Designing a minibinder against a DUF1579 protein

An arginine on one of the target's strands, met by a cluster of aspartates from the starting binder, was the most distinctive residue of this site. The target was a DUF1579 domain-containing protein from Cohaesibacter, possibly a single domain of it, and the binder was a helical protein of 70 residues.

Target sequence: MSLNRTIRLLPLMLLGASAFVTASPASAKTFLEELHGSWRGLGTIHHKGSNPHDDPIACRIKAKFRANSDTLSLSGRCGSVSLTSSFSSTLTEDANGYVSGTPILQTGSMAKIGLEGNAEPNRLRLKGTDGTNEVFISFFLTGDGKFQTISGRNKGPKEVNEIVINWKKQ

Starting binder: MKLTLEEFYEFLKTGNIEDYTEEEKREIVRDMIKNHSIDEIDDILFDVVPDTEFSKKMFKLYVEILKELQ

Modelled complex:
Amino acid sequence: MSLNRTIRLLPLMLLGASAFVTASPASAKTFLEELHGSWRGLGTIHHKGSNPHDDPIACRIKAKFRANSDTLSLSGRCGSVSLTSSFSSTLTEDANGYVSGTPILQTGSMAKIGLEGNAEPNRLRLKGTDGTNEVFISFFLTGDGKFQTISGRNKGPKEVNEIVINWKKQ
Amino acid sequence: MKLTLEEFYEFLKTGNIEDYTEEEKREIVRDMIKNHSIDEIDDILFDVVPDTEFSKKMFKLYVEILKELQ
Repeated sequence: MSLNRTIRLLPLMLLGASAFVTASPASAKTFLEELHGSWRGLGTIHHKGSNPHDDPIACRIKAKFRANSDTLSLSGRCGSVSLTSSFSSTLTEDANGYVSGTPILQTGSMAKIGLEGNAEPNRLRLKGTDGTNEVFISFFLTGDGKFQTISGRNKGPKEVNEIVINWKKQ
Repeated sequence: MKLTLEEFYEFLKTGNIEDYTEEEKREIVRDMIKNHSIDEIDDILFDVVPDTEFSKKMFKLYVEILKELQ
């Protein structure tokens, strides 16, 4: 009378079919999608060169991610003790995680230098040059509605500035 | 000292750094943060900060205090 026990062992063979771990893919998206929202930045401008010194900087940005084109549009305003600037930028991520666009904290001819780089899970490093100037910006996701940017400009071998901003989602 | 946004604008434009202690300047900044939105204060500061040494000092304190409040 043990046949009923033998039949119950058959369901365990179906566990072999469930051995493929199909954890639903996380809804993890492009890096740029993580930057969607309104943000306030507080930071420091590190002036490099003949009179090195630090100045505070405060910023507000609005970033709009558009999933149909994997594009992030940014607009914002920053103030420092020396000047105020408004800026806009557009970043586009392709299917391979390659990102291109324009700087967010540069003005004039520096704002026209194309940036490019590759997105990683928690950071994006972009840089560009016009032959004389190098501009760069890196984004570091720090969690809990926060990220950091480190940006700057070099002129030939000389560092001009570095700007470190901590951003908090509004 | 409790200022409206318009009074704060005029305060930044016309203030003398020597008329206030460090602690008095900080208290004014904290009162502004308590009584107004950050966006409203930012708009005032971004318009005036390059104009005077007093407004530059007040902006430095503002950023410093906002960092402390995070």

That arginine was target R60, and it formed salt bridges with D39, D42 and D43 on the binder's helix 3. Helix 4 lay against target L42, P56 and the loop residue V81. Each variant was made from the best design so far, called the baseline, and compared with it. All structures and binding effects here were predicted by computer, and none was measured in a laboratory.

1. D47→L, in helix 3, weakened predicted binding. The aspartate had formed a salt bridge with target R77, whereas leucine found no lasting contact. A hydrocarbon side chain cannot pair with arginine's charge, which probably explains the loss.

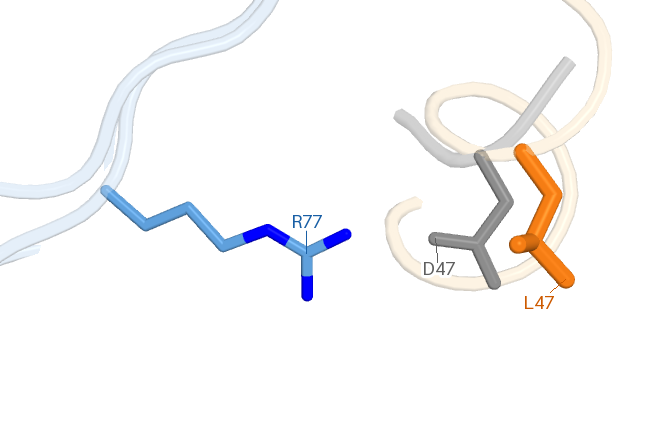
Binder D47→L near target R77, with the old side chain gray, the new one orange and the target's residues blue. Each close-up shows one of several predicted models, with close polar atoms joined by dashes; the text goes by what most predictions agree on, which may be fewer bonds.

2. With K60→E and L66→I, both in helix 4, predicted binding was weaker. Binder K60 had rested against target P56 and V81, but glutamate reached only P56, and binder D39 stopped packing against target R60. Isoleucine kept leucine's contact with target L42. The contacts pointed toward position 60, although this variant could not separate the mutations.

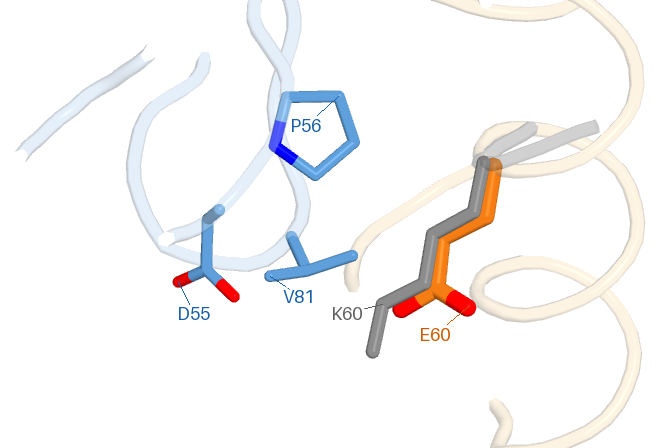
Binder K60→E with target D55, P56 and V81.

3. Pairing F46→Y with K60→F also gave weaker predicted binding. F46, in helix 3, had lain across target A58, R77, C78, G79 and T84, with a backbone hydrogen bond to T84. Tyrosine hydrogen-bonded to the A58 backbone but lost T84. At binder position 60, phenylalanine kept target P56 and lost V81. Either mutation could have been responsible.

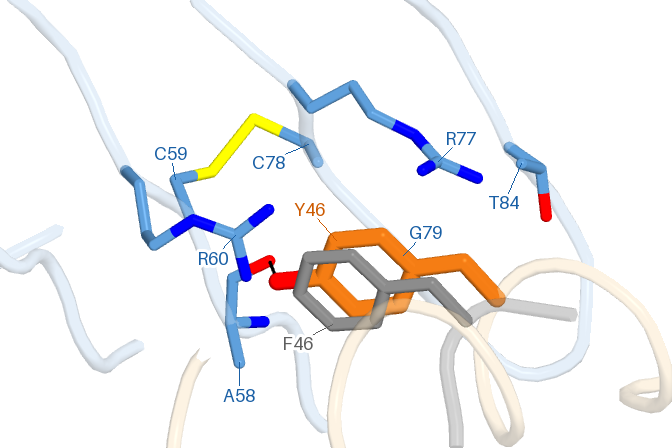
Binder F46→Y with target A58, C59, R60, R77, C78, G79 and T84.

4. S55→A and K60→R together strengthened predicted binding, and the variant became the baseline. Binder position 55, in helix 4, had no persistent target contact before or after, though alanine generally favors a helix. The new binder R60 kept lysine's packing on target P56 and V81 and added a salt bridge to target D55, perhaps through arginine's longer reach. Binder K67 gained a hydrogen bond to target T44, while binder D39 lost its hold on target R60. The new bridge was a plausible cause, but neither mutation was tested alone.

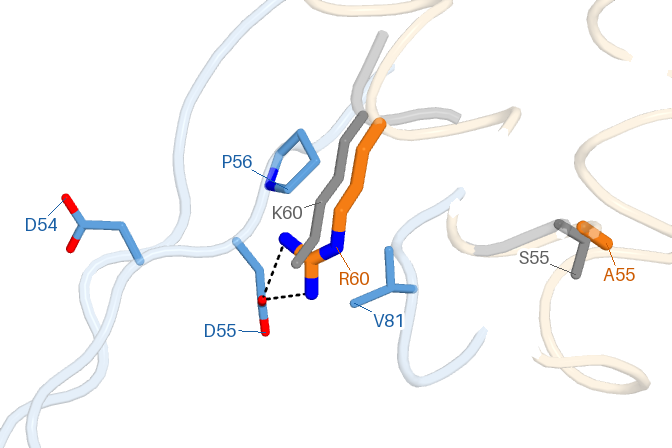
Binder K60→R and S55→A with target D54, D55, P56 and V81.

5. F59→Y, in helix 4, made predicted binding much weaker. Phenylalanine had covered target P56, A58, G79 and S80. Tyrosine kept most of this packing and hydrogen-bonded to the backbone of A58 and G79, while binder K67 lost its bond to target T44. The contacts alone did not explain so large a drop. Burying a hydroxyl may have cost more than the new bonds repaid.

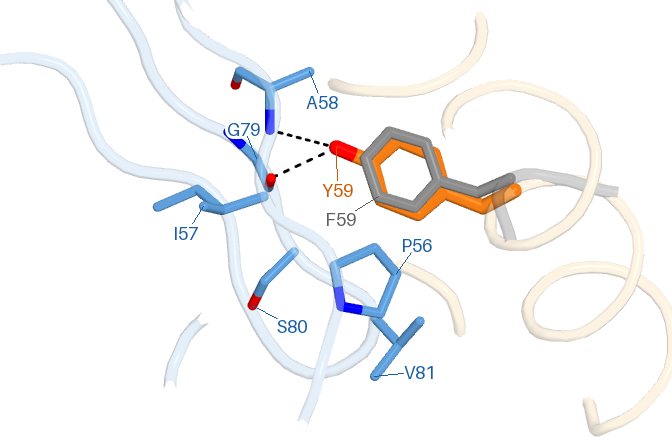
Binder F59→Y with target P56, I57, A58, G79, S80 and V81.

6. Predicted binding fell sharply with D42→R, in helix 3. In the baseline, this aspartate had bridged target R40 and R60. The variant could not be placed reliably on the target, so its contacts were unknown. A long, positive side chain facing these arginines would probably have turned attraction into repulsion.

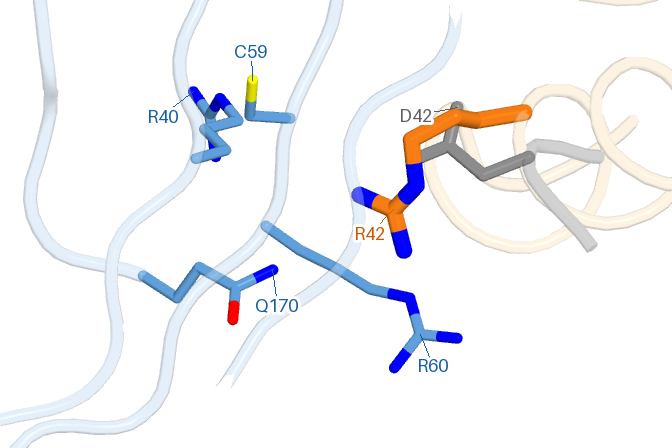
Binder D42→R with target R40, C59, R60 and Q170.

7. F59→S left predicted binding far weaker, and this complex too had no trustworthy modelled arrangement. Serine was presumably too small and polar to replace the ring over target P56, A58, G79 and S80. Like the tyrosine result, this suggested a preference for a nonpolar side chain.

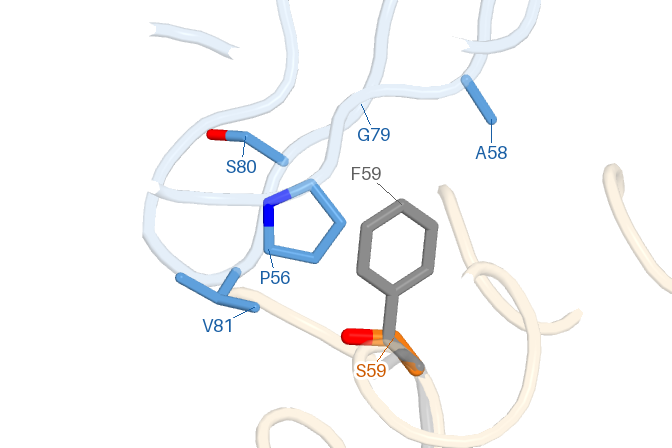
Binder F59→S with target P56, A58, G79, S80 and V81.

8. E40→Q in helix 3, combined with L69→M in helix 4, left predicted binding about the same. Neither position engaged the target consistently, before or after. Binder D39 regained its packing and salt bridge with target R60, and binder K67 lost its bond to target T44, with no clear net effect. The baseline stayed.

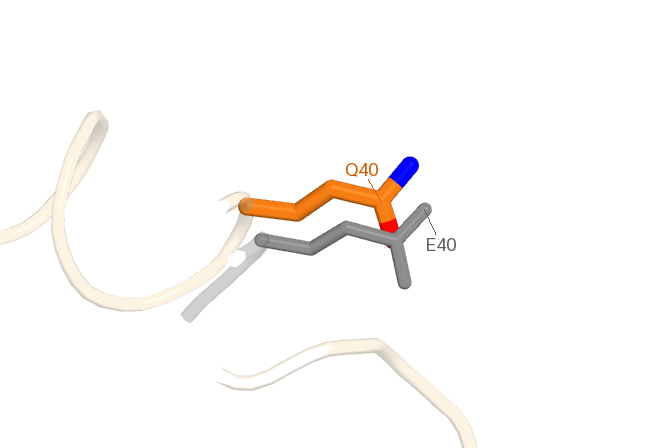
Binder E40→Q, with no target residue close enough to be drawn.

9. The binder mutation R60→E weakened predicted binding. Glutamate still touched target P56 but lost V81 and the salt bridge to D55, whose negative charge it now shared. Binder K67 also let go of target G43 and T44, while binder F59 picked up I57. This single mutation showed that position 60 mattered, probably through both charge and packing.

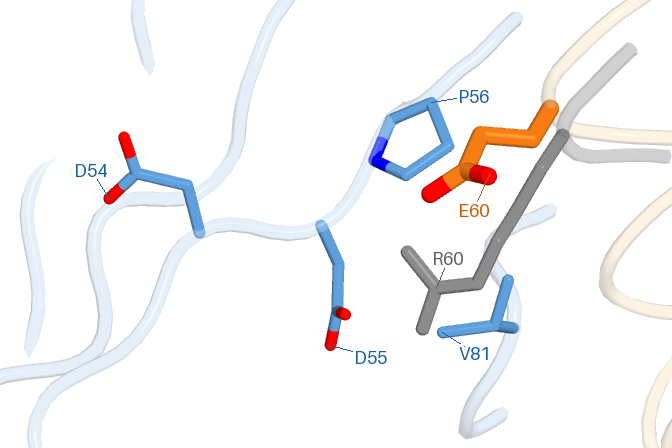
Binder R60→E with target D54, D55, P56 and V81.

10. Q70→S, at the binder's C-terminus, made no appreciable difference to predicted binding and was not kept. Glutamine had leaned on target L42, and the shorter serine had no regular partner. This peripheral contact apparently contributed little.

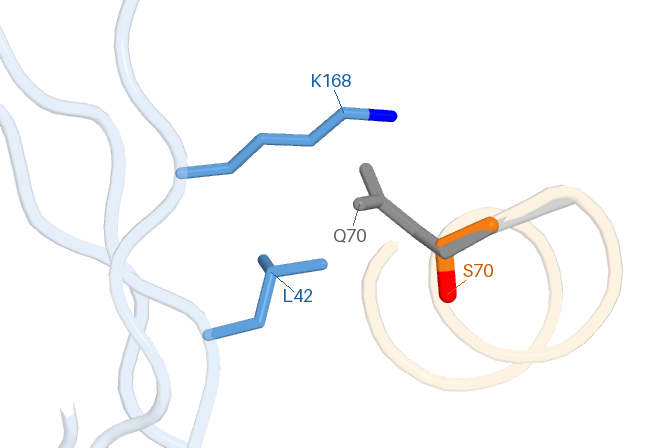
Binder Q70→S with target L42 and K168.

11. For D47→P, predicted binding was weaker. The salt bridge to target R77 gave way to a backbone hydrogen bond with T84. Binder D39 gained bridges to target R40 and R60, and binder F46 reached C59, but binder V49 and R60 both lost target V81, and binder F59 lost A58. Proline may have distorted helix 3, although the missing charge, common to leucine and proline, was the simpler explanation.

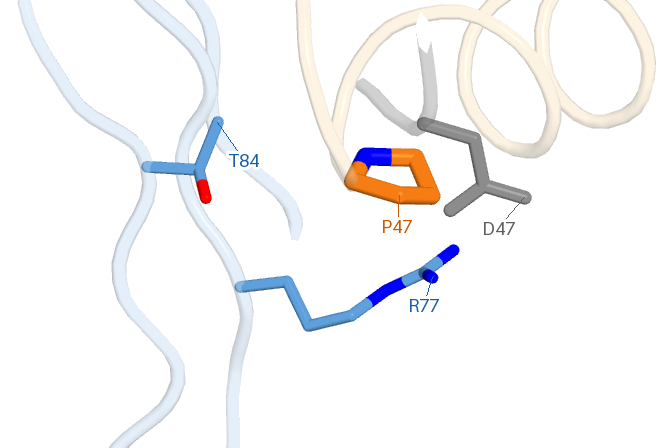
Binder D47→P with target R77 and T84.

12. P50→T, in helix 3, produced stronger predicted binding and was carried forward. Proline had sat against target T84. Threonine lay against S82 and L83 instead, and neighboring binder V49 gained target S80. Removing proline's rigid ring may have let this part of the helix settle against the target's loop.

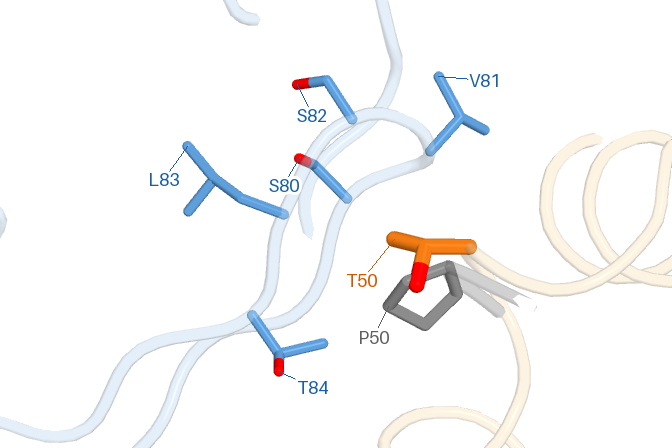
Binder P50→T with target S80, V81, S82, L83 and T84.

13. Predicted binding was stronger with I38→L, in helix 3, which joined the baseline. Both side chains packed against target R40, and the only other change was that binder K67 lost target G43, so the contacts did not explain the gain. Leucine branches farther from the backbone and may have suited the helix, or arginine's hydrocarbon stem, better.

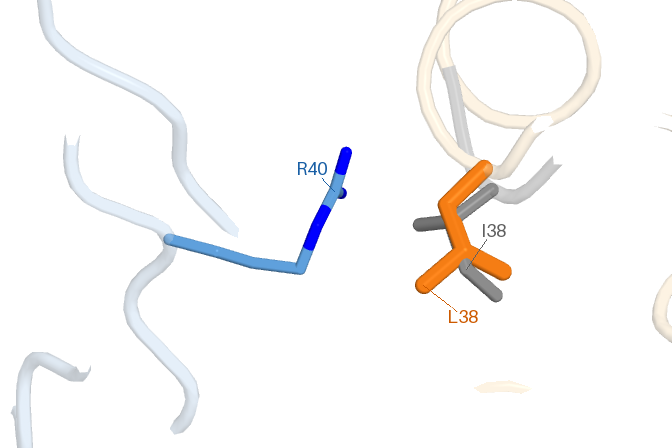
Binder I38→L with target R40.

14. After Q70→I, predicted binding was essentially unchanged, and glutamine stayed. Isoleucine touched target L42 just as glutamine had. With serine also tolerated, the terminal position seemed indifferent to size and polarity.

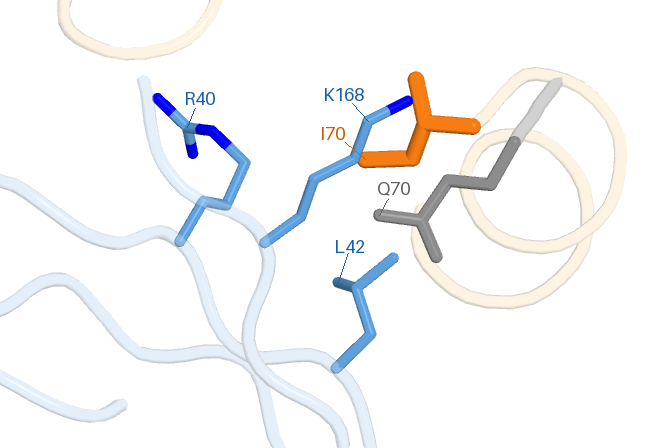
Binder Q70→I with target R40, L42 and K168.

15. F8→L, in helix 1, had little effect on predicted binding and was not retained. Neither side chain made a sustained target contact. Binder K67 gained packing and a backbone hydrogen bond at target G43, with no evident benefit.

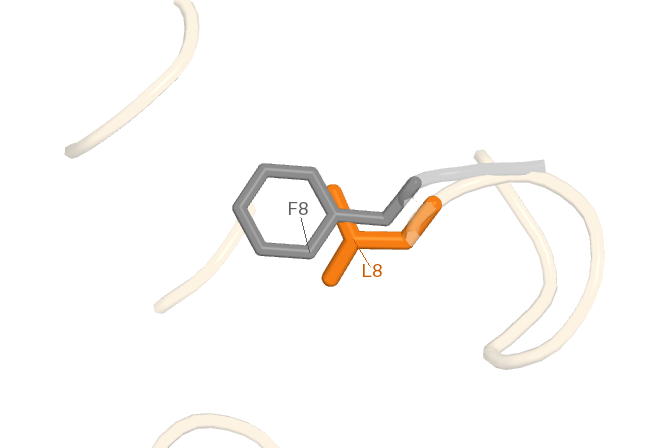
Binder F8→L, with no target residue near enough to be drawn.

16. With F59→L, predicted binding held roughly level, so the baseline stood. Phenylalanine had spanned target P56, I57, A58, G79 and S80, while leucine kept only S80. Binder V49 lost target S80 and binder T50 lost S82 and L83, whereas binder V63 gained I57 and binder K67 gained G43. Set beside tyrosine and serine, leucine suggested that nonpolar bulk mattered more than an aromatic ring.

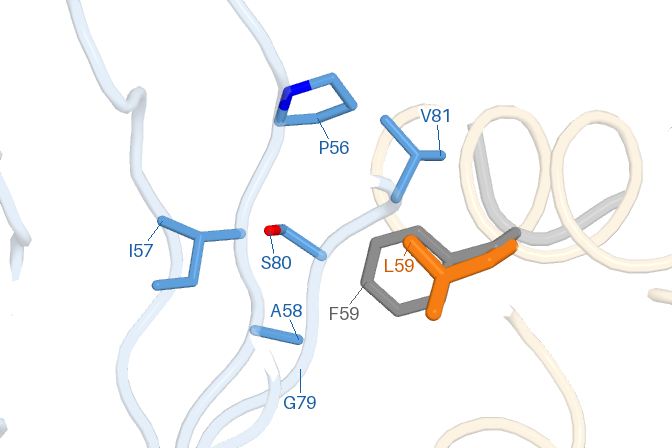
Binder F59→L with target P56, I57, A58, G79, S80 and V81.

The best design was variant 13, carrying I38→L, P50→T, S55→A and K60→R. Its predicted binding was much stronger than that of the starting binder, and its interface was modelled with confidence.

Final binder: MKLTLEEFYEFLKTGNIEDYTEEEKREIVRDMIKNHSLDEIDDILFDVVTDTEFAKKMFRLYVEILKELQ

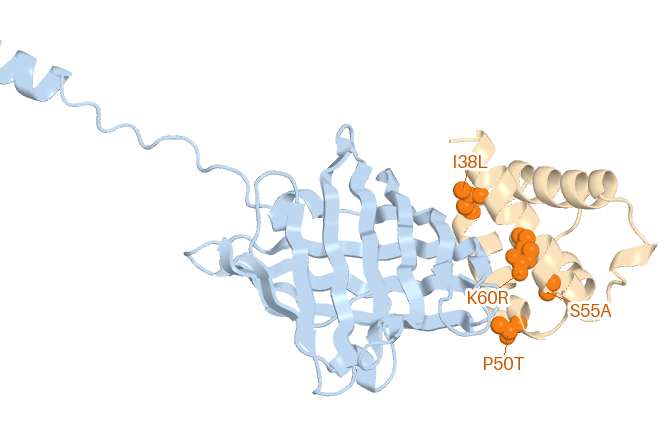
The whole final complex, with the target pale blue, the binder pale orange and the side chains that differ from the start as orange spheres.

The predictions favored an acidic face on helix 3 opposite target R40, R60 and R77. Binder D39, D42, D43 and D47 supplied it, and the direct evidence came from positions 42 and 47. Leucine was preferred to isoleucine at binder position 38, against target R40, and threonine to proline at position 50, beside target S82 and L83. Binder F46 covered target A58 and R77 through G79, although it was never varied alone.

On helix 4, the predictions favored a sizeable nonpolar residue at position 59, either phenylalanine or leucine, near target S80. At binder position 60 they favored a long, positive side chain, with arginine pairing with target D55 while packing on P56 and V81. Binder positions 8 and 70 tolerated the mutations tried, as did 40 and 69 together. The choices to avoid, by these predictions, were arginine at binder position 42, leucine or proline at 47, tyrosine or serine at 59, and glutamate at 60.